# Interface Mutations in a Nanobody Designed Against an Excisionase-Family Domain

The target is an excisionase-family DNA-binding domain from Mycolicibacterium.

Target sequence: MSQDRVRLDAVGDMLTTAQAAKLLGVSQNSIRRYARDGLIPAHKVGKRLLRFRRDDLIRLISKSDKSA

Starting nanobody, numbered sequentially: QVQLVESGGGLVQAGGSLRLSCAASGFTGPIFTMAWYRQAPGKQRELVAAILIDGSTDYADFVKGRFTISRGNAKNTVYLQMNSLSVEDTAVYYCATHYLDSSGEVLRYWGQGTQVTVSS

All structures and outcomes here are computed rather than measured.

## 1. Gly104Leu and Val106Ile

The Gly104Leu/Val106Ile variant shows better predicted binding and becomes the baseline. In CDR3, Ile106 keeps valine's contacts with target Leu8 and Leu23, reaches Ile58 and Ile61, and adds a backbone hydrogen bond to Leu8. Leu104 retains the backbone bond to target Arg54, while binder Leu52 loses target Tyr34. Fuller coverage of a hydrophobic patch may explain the gain.

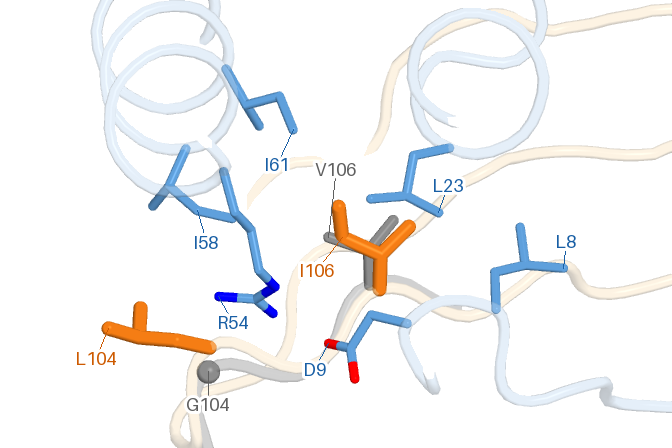
Gly104Leu and Val106Ile (old side chains gray, new orange) beside target Leu8, Leu23, Arg54, Ile58 and Ile61 (blue). Each close-up shows one of several predicted models, with close polar atoms joined by dashes; only those that persist from model to model count as bonds in the text.

## 2. Asp58Lys and Arg108His

When Asp58Lys and Arg108His are applied, binding is expected to weaken sharply, so neither is kept. In the baseline, Asp58 in CDR2 grazes target Ser27 and Ser30, and Arg108 in CDR3 pairs with the backbone of target Val6. The variant cannot be placed reliably, leaving the cause unresolved.

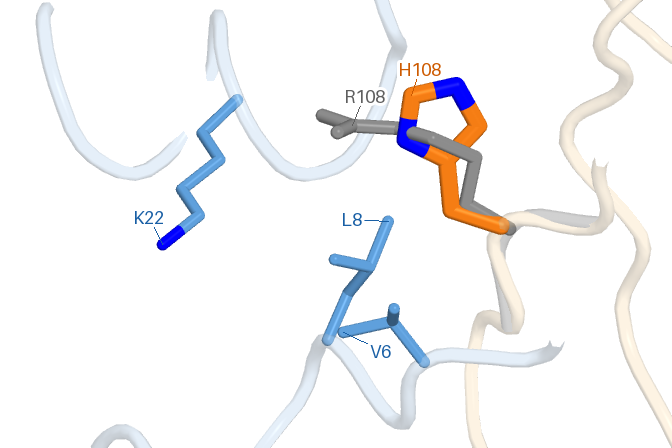
Arg108His, overlaid on the baseline pose, near target Val6, Leu8 and Lys22.

## 3. Leu52Asp and Asp58Thr

The Leu52Asp/Asp58Thr variant is predicted to bind far less strongly and is discarded. No dependable pose emerges. Leu52 in CDR2 had rested against target Val26, where burying a carboxylate may be costly, although replacing binder Asp58 could also contribute.

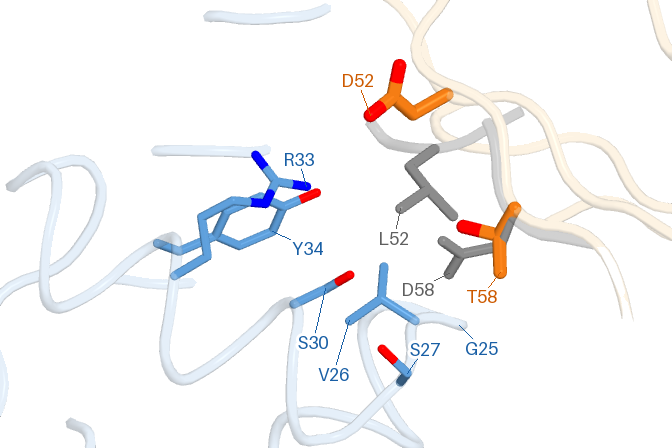
Leu52Asp and Asp58Thr, overlaid on the baseline pose, near target Val26, Ser27 and Ser30.

## 4. Asp54Val and His98Leu

The Asp54Val/His98Leu variant is predicted to bind the target better and becomes the baseline. The pose shifts: position 54 in CDR2 exchanges polar bonds to target Arg33 and Tyr34 for packing against Leu39, Leu60 and Lys63. Leu98 in CDR3 keeps only target Leu24 among histidine's partners, while binder Ser56 and Thr57 now engage target Tyr34. The aliphatic side chains plausibly suit this leucine-rich surface.

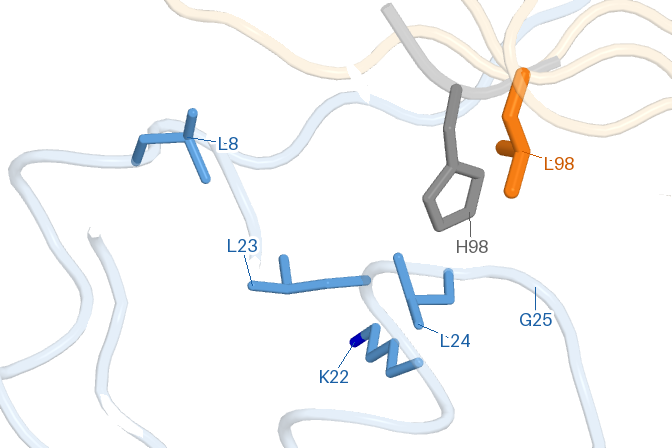
His98Leu beside target Leu8, Leu23, Leu24 and Gly25.

## 5. Ser56Ala and Glu105Val

The Ser56Ala/Glu105Val variant shows better computed binding and is carried forward. Ala56 lies against target Tyr34 as serine did. Val105 gives up salt bridges to target Arg5 and Arg7 but still touches Arg7. Those bridges may not have repaid the cost of stripping water from their charges.

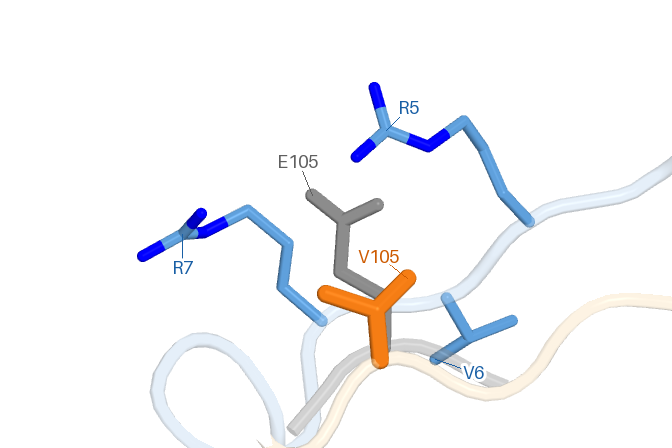
Glu105Val beside target Arg5, Val6 and Arg7.

## 6. Tyr99Ser and Leu107Asn

With Tyr99Ser and Leu107Asn, binding is expected to persist roughly unchanged, and the baseline stands. Neither residue at binder position 99 steadily contacts the target. Asn107 replaces packing against target Arg5 with a hydrogen bond, perhaps an even trade, although binder Arg108 loses its salt bridge to target Asp4.

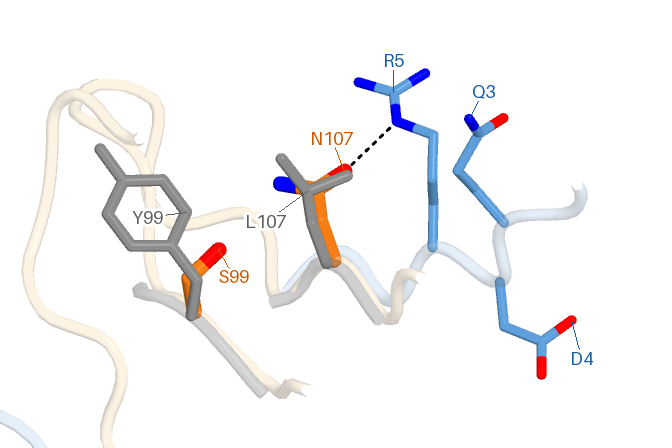
Tyr99Ser and Leu107Asn with target Gln3, Asp4 and Arg5.

## 7. Pro30Leu and Phe32Val

The Pro30Leu/Phe32Val variant is predicted to bind less strongly and is dropped. In CDR1, Leu30 meets target Ile61 and Ser62, where proline only grazed Ile61. Val32 still touches target Leu24 and Ile61, but may cover them less fully than an aromatic ring. CDR3 also loses some packing against target Arg7 and Leu8.

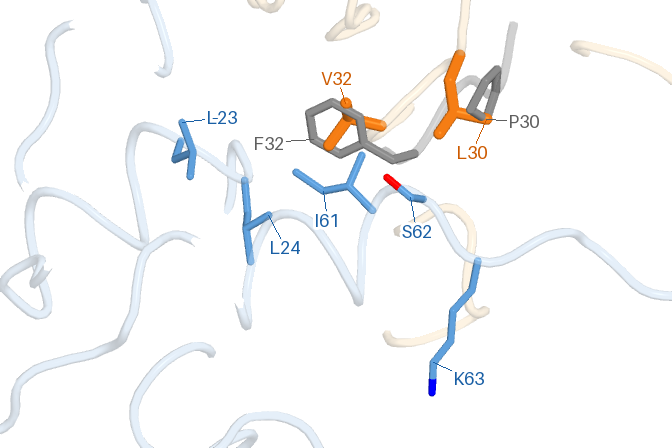
Pro30Leu and Phe32Val beside target Leu24, Ile61 and Ser62.

## 8. Ala50Ser and Val105Gln

The Ala50Ser/Val105Gln variant is expected to bind the target much worse and is not kept. Ser50 in CDR2 hydrogen-bonds to the backbone of target Gly25, which alanine only brushed. Gln105 retains target Arg7 and bonds to Arg5. These added contacts do not explain the loss, though desolvating polar groups might.

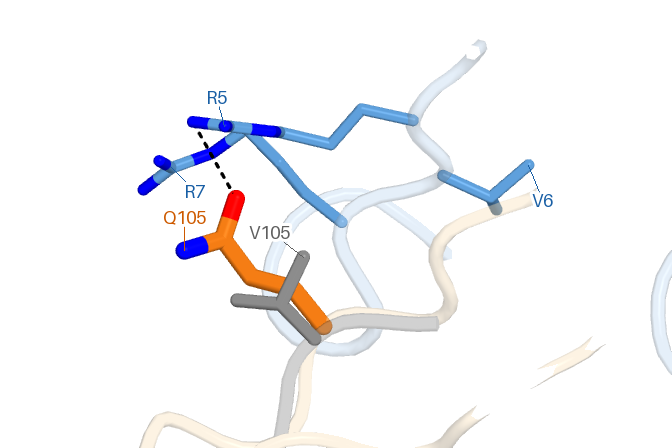
Val105Gln beside target Arg5, Val6 and Arg7.

## 9. Val54Tyr and Arg108Ile

The Val54Tyr/Arg108Ile variant shows much poorer modelled binding and is rejected. Tyr54 leaves target Leu39, bonds to the Leu60 backbone and reaches Ser64. Ile108 keeps the backbone bond to target Asp4 but cannot form the salt bridge. Either the bulky ring or the missing charge could be responsible.

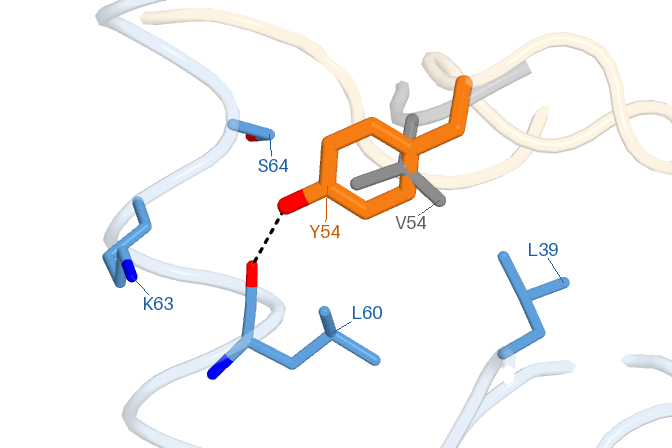
Val54Tyr beside target Leu39, Leu60 and Ser64.

## 10. Phe32Ile and Val105Glu

When Phe32Ile and Val105Glu are applied, binding is expected to weaken greatly, so the baseline holds. Ile32 keeps phenylalanine's partners, target Leu24 and Ile61, and Glu105 restores the salt bridges to target Arg5 and Arg7. Charge pairing apparently cannot offset the lost ring, the cost of desolvation, or both.

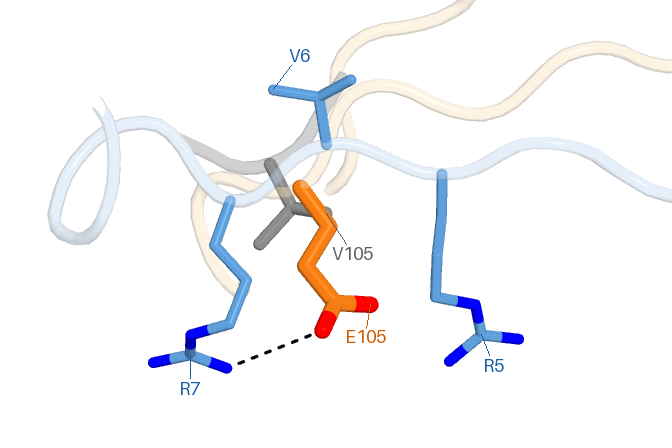
Val105Glu beside target Arg5, Val6 and Arg7.

## 11. Val54Tyr and Leu100Ala

The Val54Tyr/Leu100Ala variant is computed to bind much less strongly and is set aside. Tyr54 again trades target Leu39 for backbone hydrogen bonding, Ala100 in CDR3 nearly loses target Ile61, and the salt bridge to target Asp4 disappears. Tyrosine is suspect after both rounds, but neither isolates it.

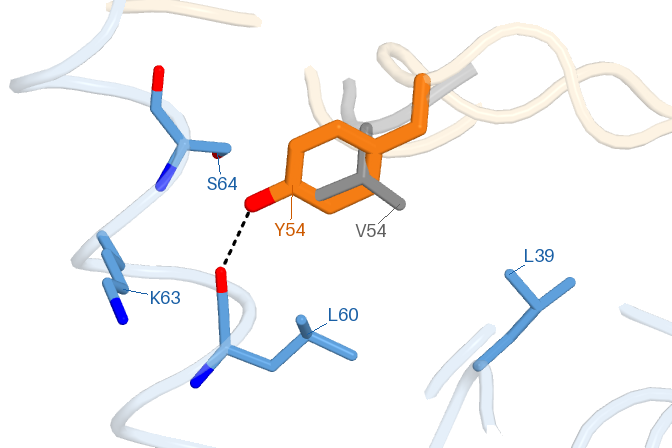
Val54Tyr with target Leu39, Leu60, Lys63 and Ser64.

## 12. Leu52Trp and Leu98Ile

The Leu52Trp/Leu98Ile variant is predicted to bind the target far worse and is discarded. Its pose is uncertain. Binder Leu52 had lightly touched target Leu24, Val26, Tyr34 and Leu60, a space that tryptophan may overfill. Ile98 could also disturb packing against target Leu24.

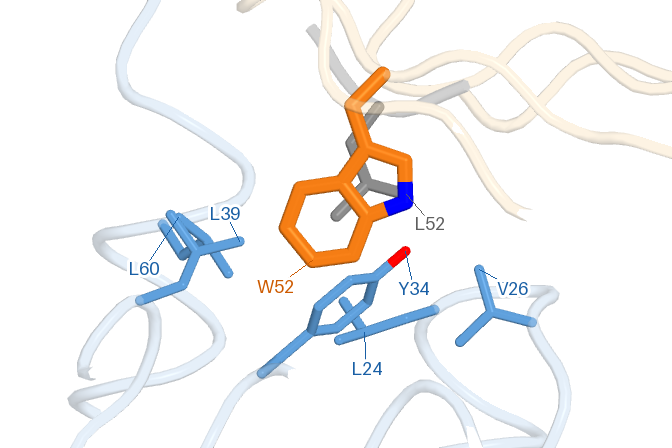
Leu52Trp among target Leu24, Val26, Tyr34 and Leu60.

## 13. Leu52Trp and Asp58Leu

The Leu52Trp/Asp58Leu variant shows far poorer predicted binding and is dropped. Again there is no reliable pose. Besides possible crowding at binder position 52, leucine's side chain cannot reproduce the hydrogen bonds from Asp58 to target Ser27 and Ser30.

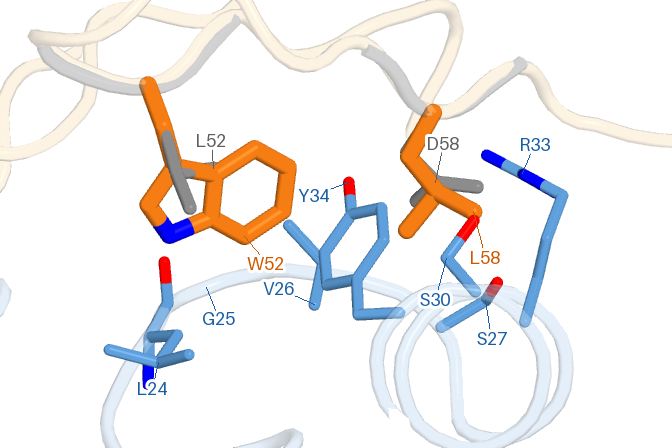
Leu52Trp and Asp58Leu, overlaid on the baseline pose, near target Val26, Ser27, Ser30 and Tyr34.

## 14. Met34Gln and Leu107His

With Met34Gln and Leu107His, binding is expected to weaken, and neither mutation is retained. Binder position 34, in CDR1, has no steady target contact before or after. His107 meets target Arg5 as leucine did, while binder Val105 loses target Arg7. The contacts offer little further explanation.

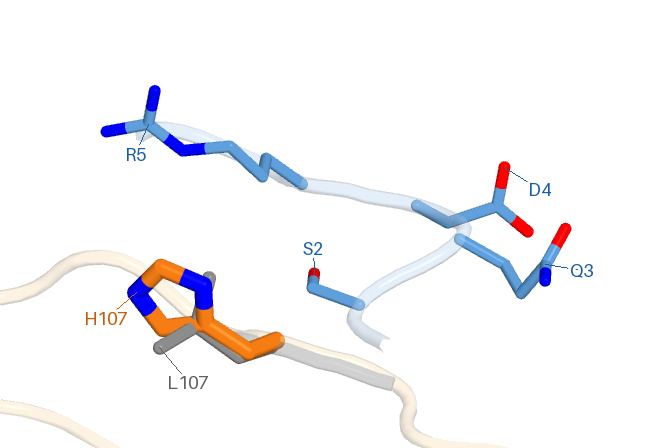
Leu107His beside target Gln3, Asp4 and Arg5.

## 15. Leu100Lys and Leu104Asn

The Leu100Lys/Leu104Asn variant is predicted to bind about as strongly as the baseline, which stays. Lys100 keeps target Ile61 and adds Leu8, presumably through its aliphatic stem. Asn104 preserves packing and backbone pairing with target Leu8, suggesting that leucine is dispensable there.

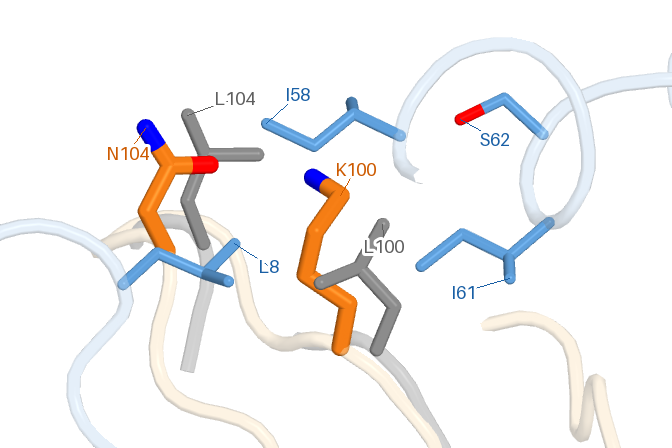
Leu100Lys and Leu104Asn beside target Leu8 and Ile61.

## 16. Ile106Val and Leu107Asn

The Ile106Val/Leu107Asn variant is expected to bind the target worse and is rejected. Val106 holds target Val6 and Leu23 but loses Leu8, and Asn107 again bonds to target Arg5. Since asparagine is tolerated in round 6, the smaller side chain at 106 is the likelier cause.

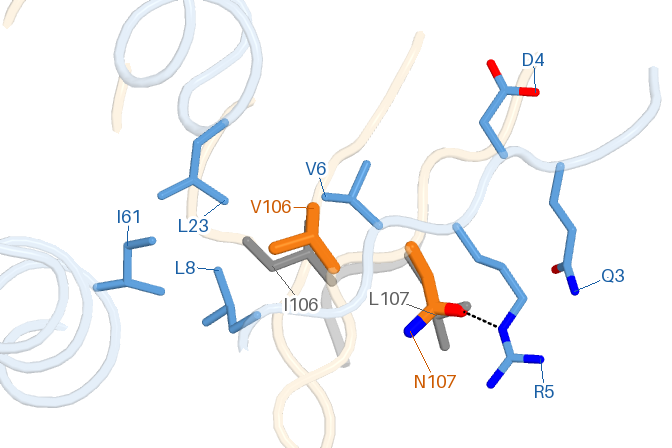
Ile106Val and Leu107Asn beside target Arg5, Val6, Leu8 and Leu23.

## 17. Arg108Lys and Tyr109Gly

The Arg108Lys/Tyr109Gly variant shows poorer computed binding and is not kept. Lys108 retains backbone pairing with target Asp4 but, despite its charge, loses the salt bridge. Gly109 gives up a marginal contact with target Gln3 and may loosen CDR3.

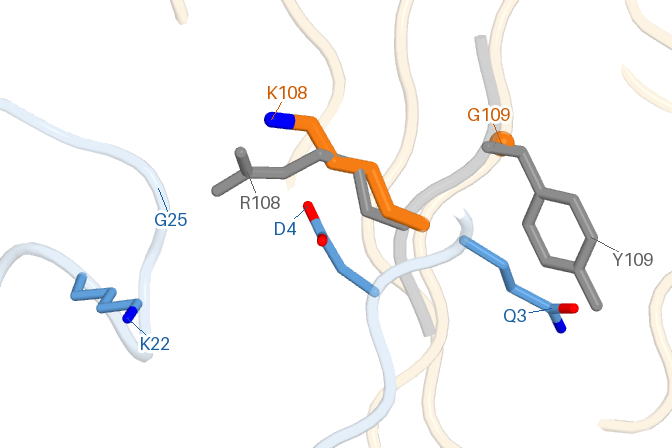
Arg108Lys and Tyr109Gly beside target Gln3 and Asp4.

## 18. Asp58Trp and Ile106Tyr

When Asp58Trp and Ile106Tyr are applied, binding is expected to weaken severely, leaving the baseline in place. The complex cannot be modelled confidently. Trp58 may disrupt the bonds to target Ser27 and Ser30, and Tyr106 may crowd target Leu8 and Leu23.

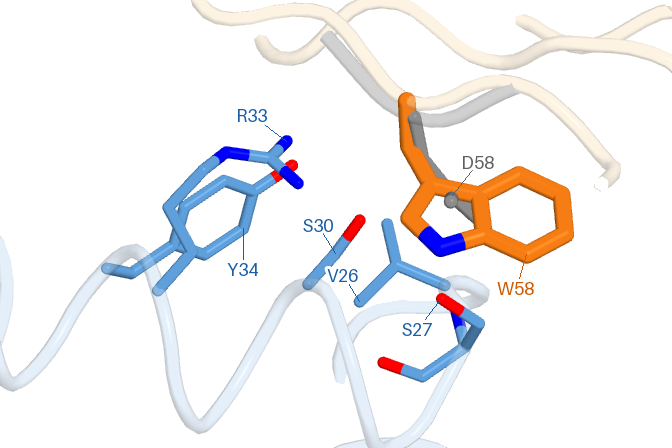
Asp58Trp, overlaid on the baseline pose, near target Val26, Ser27 and Ser30.

## 19. Leu52Tyr and Tyr109Asp

The Leu52Tyr/Tyr109Asp variant is predicted to bind far less strongly and is discarded. Without a trustworthy pose, any explanation is tentative. Binder Tyr109 had only grazed target Gln3, so suspicion falls on another large ring at binder position 52.

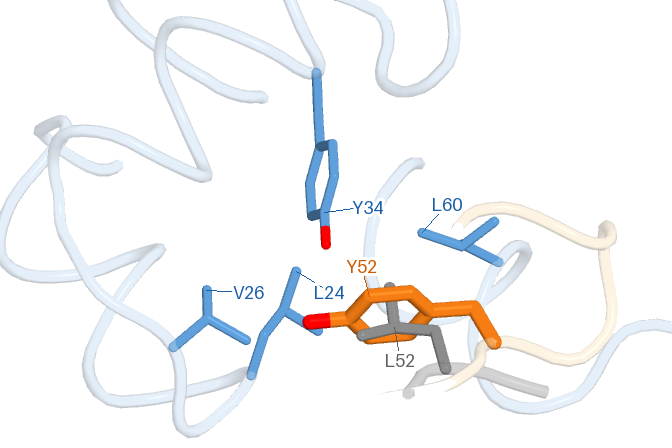
Leu52Tyr among target Leu24, Val26, Tyr34 and Leu60.

## What the predictions favor

The best design comes from round 5 and carries Asp54Val, Ser56Ala, His98Leu, Gly104Leu, Glu105Val and Val106Ile. Its predicted binding is far better than the starting nanobody's, with moderate confidence in the interface.

Final sequence: QVQLVESGGGLVQAGGSLRLSCAASGFTGPIFTMAWYRQAPGKQRELVAAILIVGATDYADFVKGRFTISRGNAKNTVYLQMNSLSVEDTAVYYCATLYLDSSLVILRYWGQGTQVTVSS

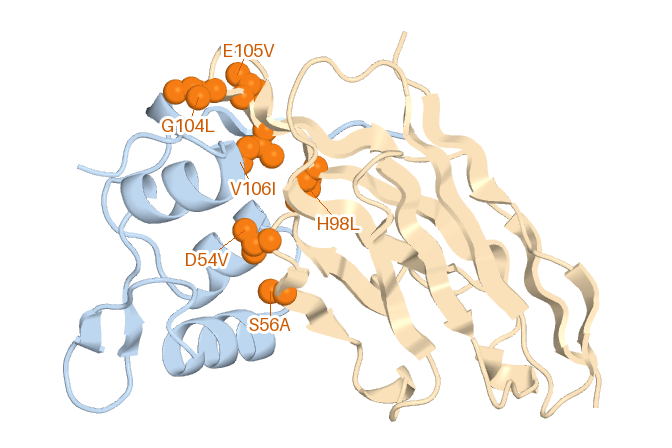
The final complex, with the target pale blue, the binder pale orange and the mutated side chains as orange spheres.

The predictions favor a binder that covers the target's hydrophobic surface with nonpolar side chains: Phe32 against target Leu24 and Ile61, Val54 against target Leu39 and Leu60, Ala56 against target Tyr34, Leu98 against target Leu24, and Ile106 against target Leu8 and Leu23. Polar anchoring comes from CDR3 backbone pairing with target Asp4, Val6 and Leu8, from binder Asp58 bonding to target Ser27 and Ser30, and from binder Arg108 bridging to target Asp4. Binder positions 99, 100, 104 and 107 tolerate some polar replacements.

The predictions disfavor aromatic or acidic residues at binder position 52, tyrosine at 54, smaller aliphatic residues at 32, replacement of Asp58, and polar residues at 105, even when they add bonds. Because every round pairs two mutations, these preferences for individual positions remain inferences.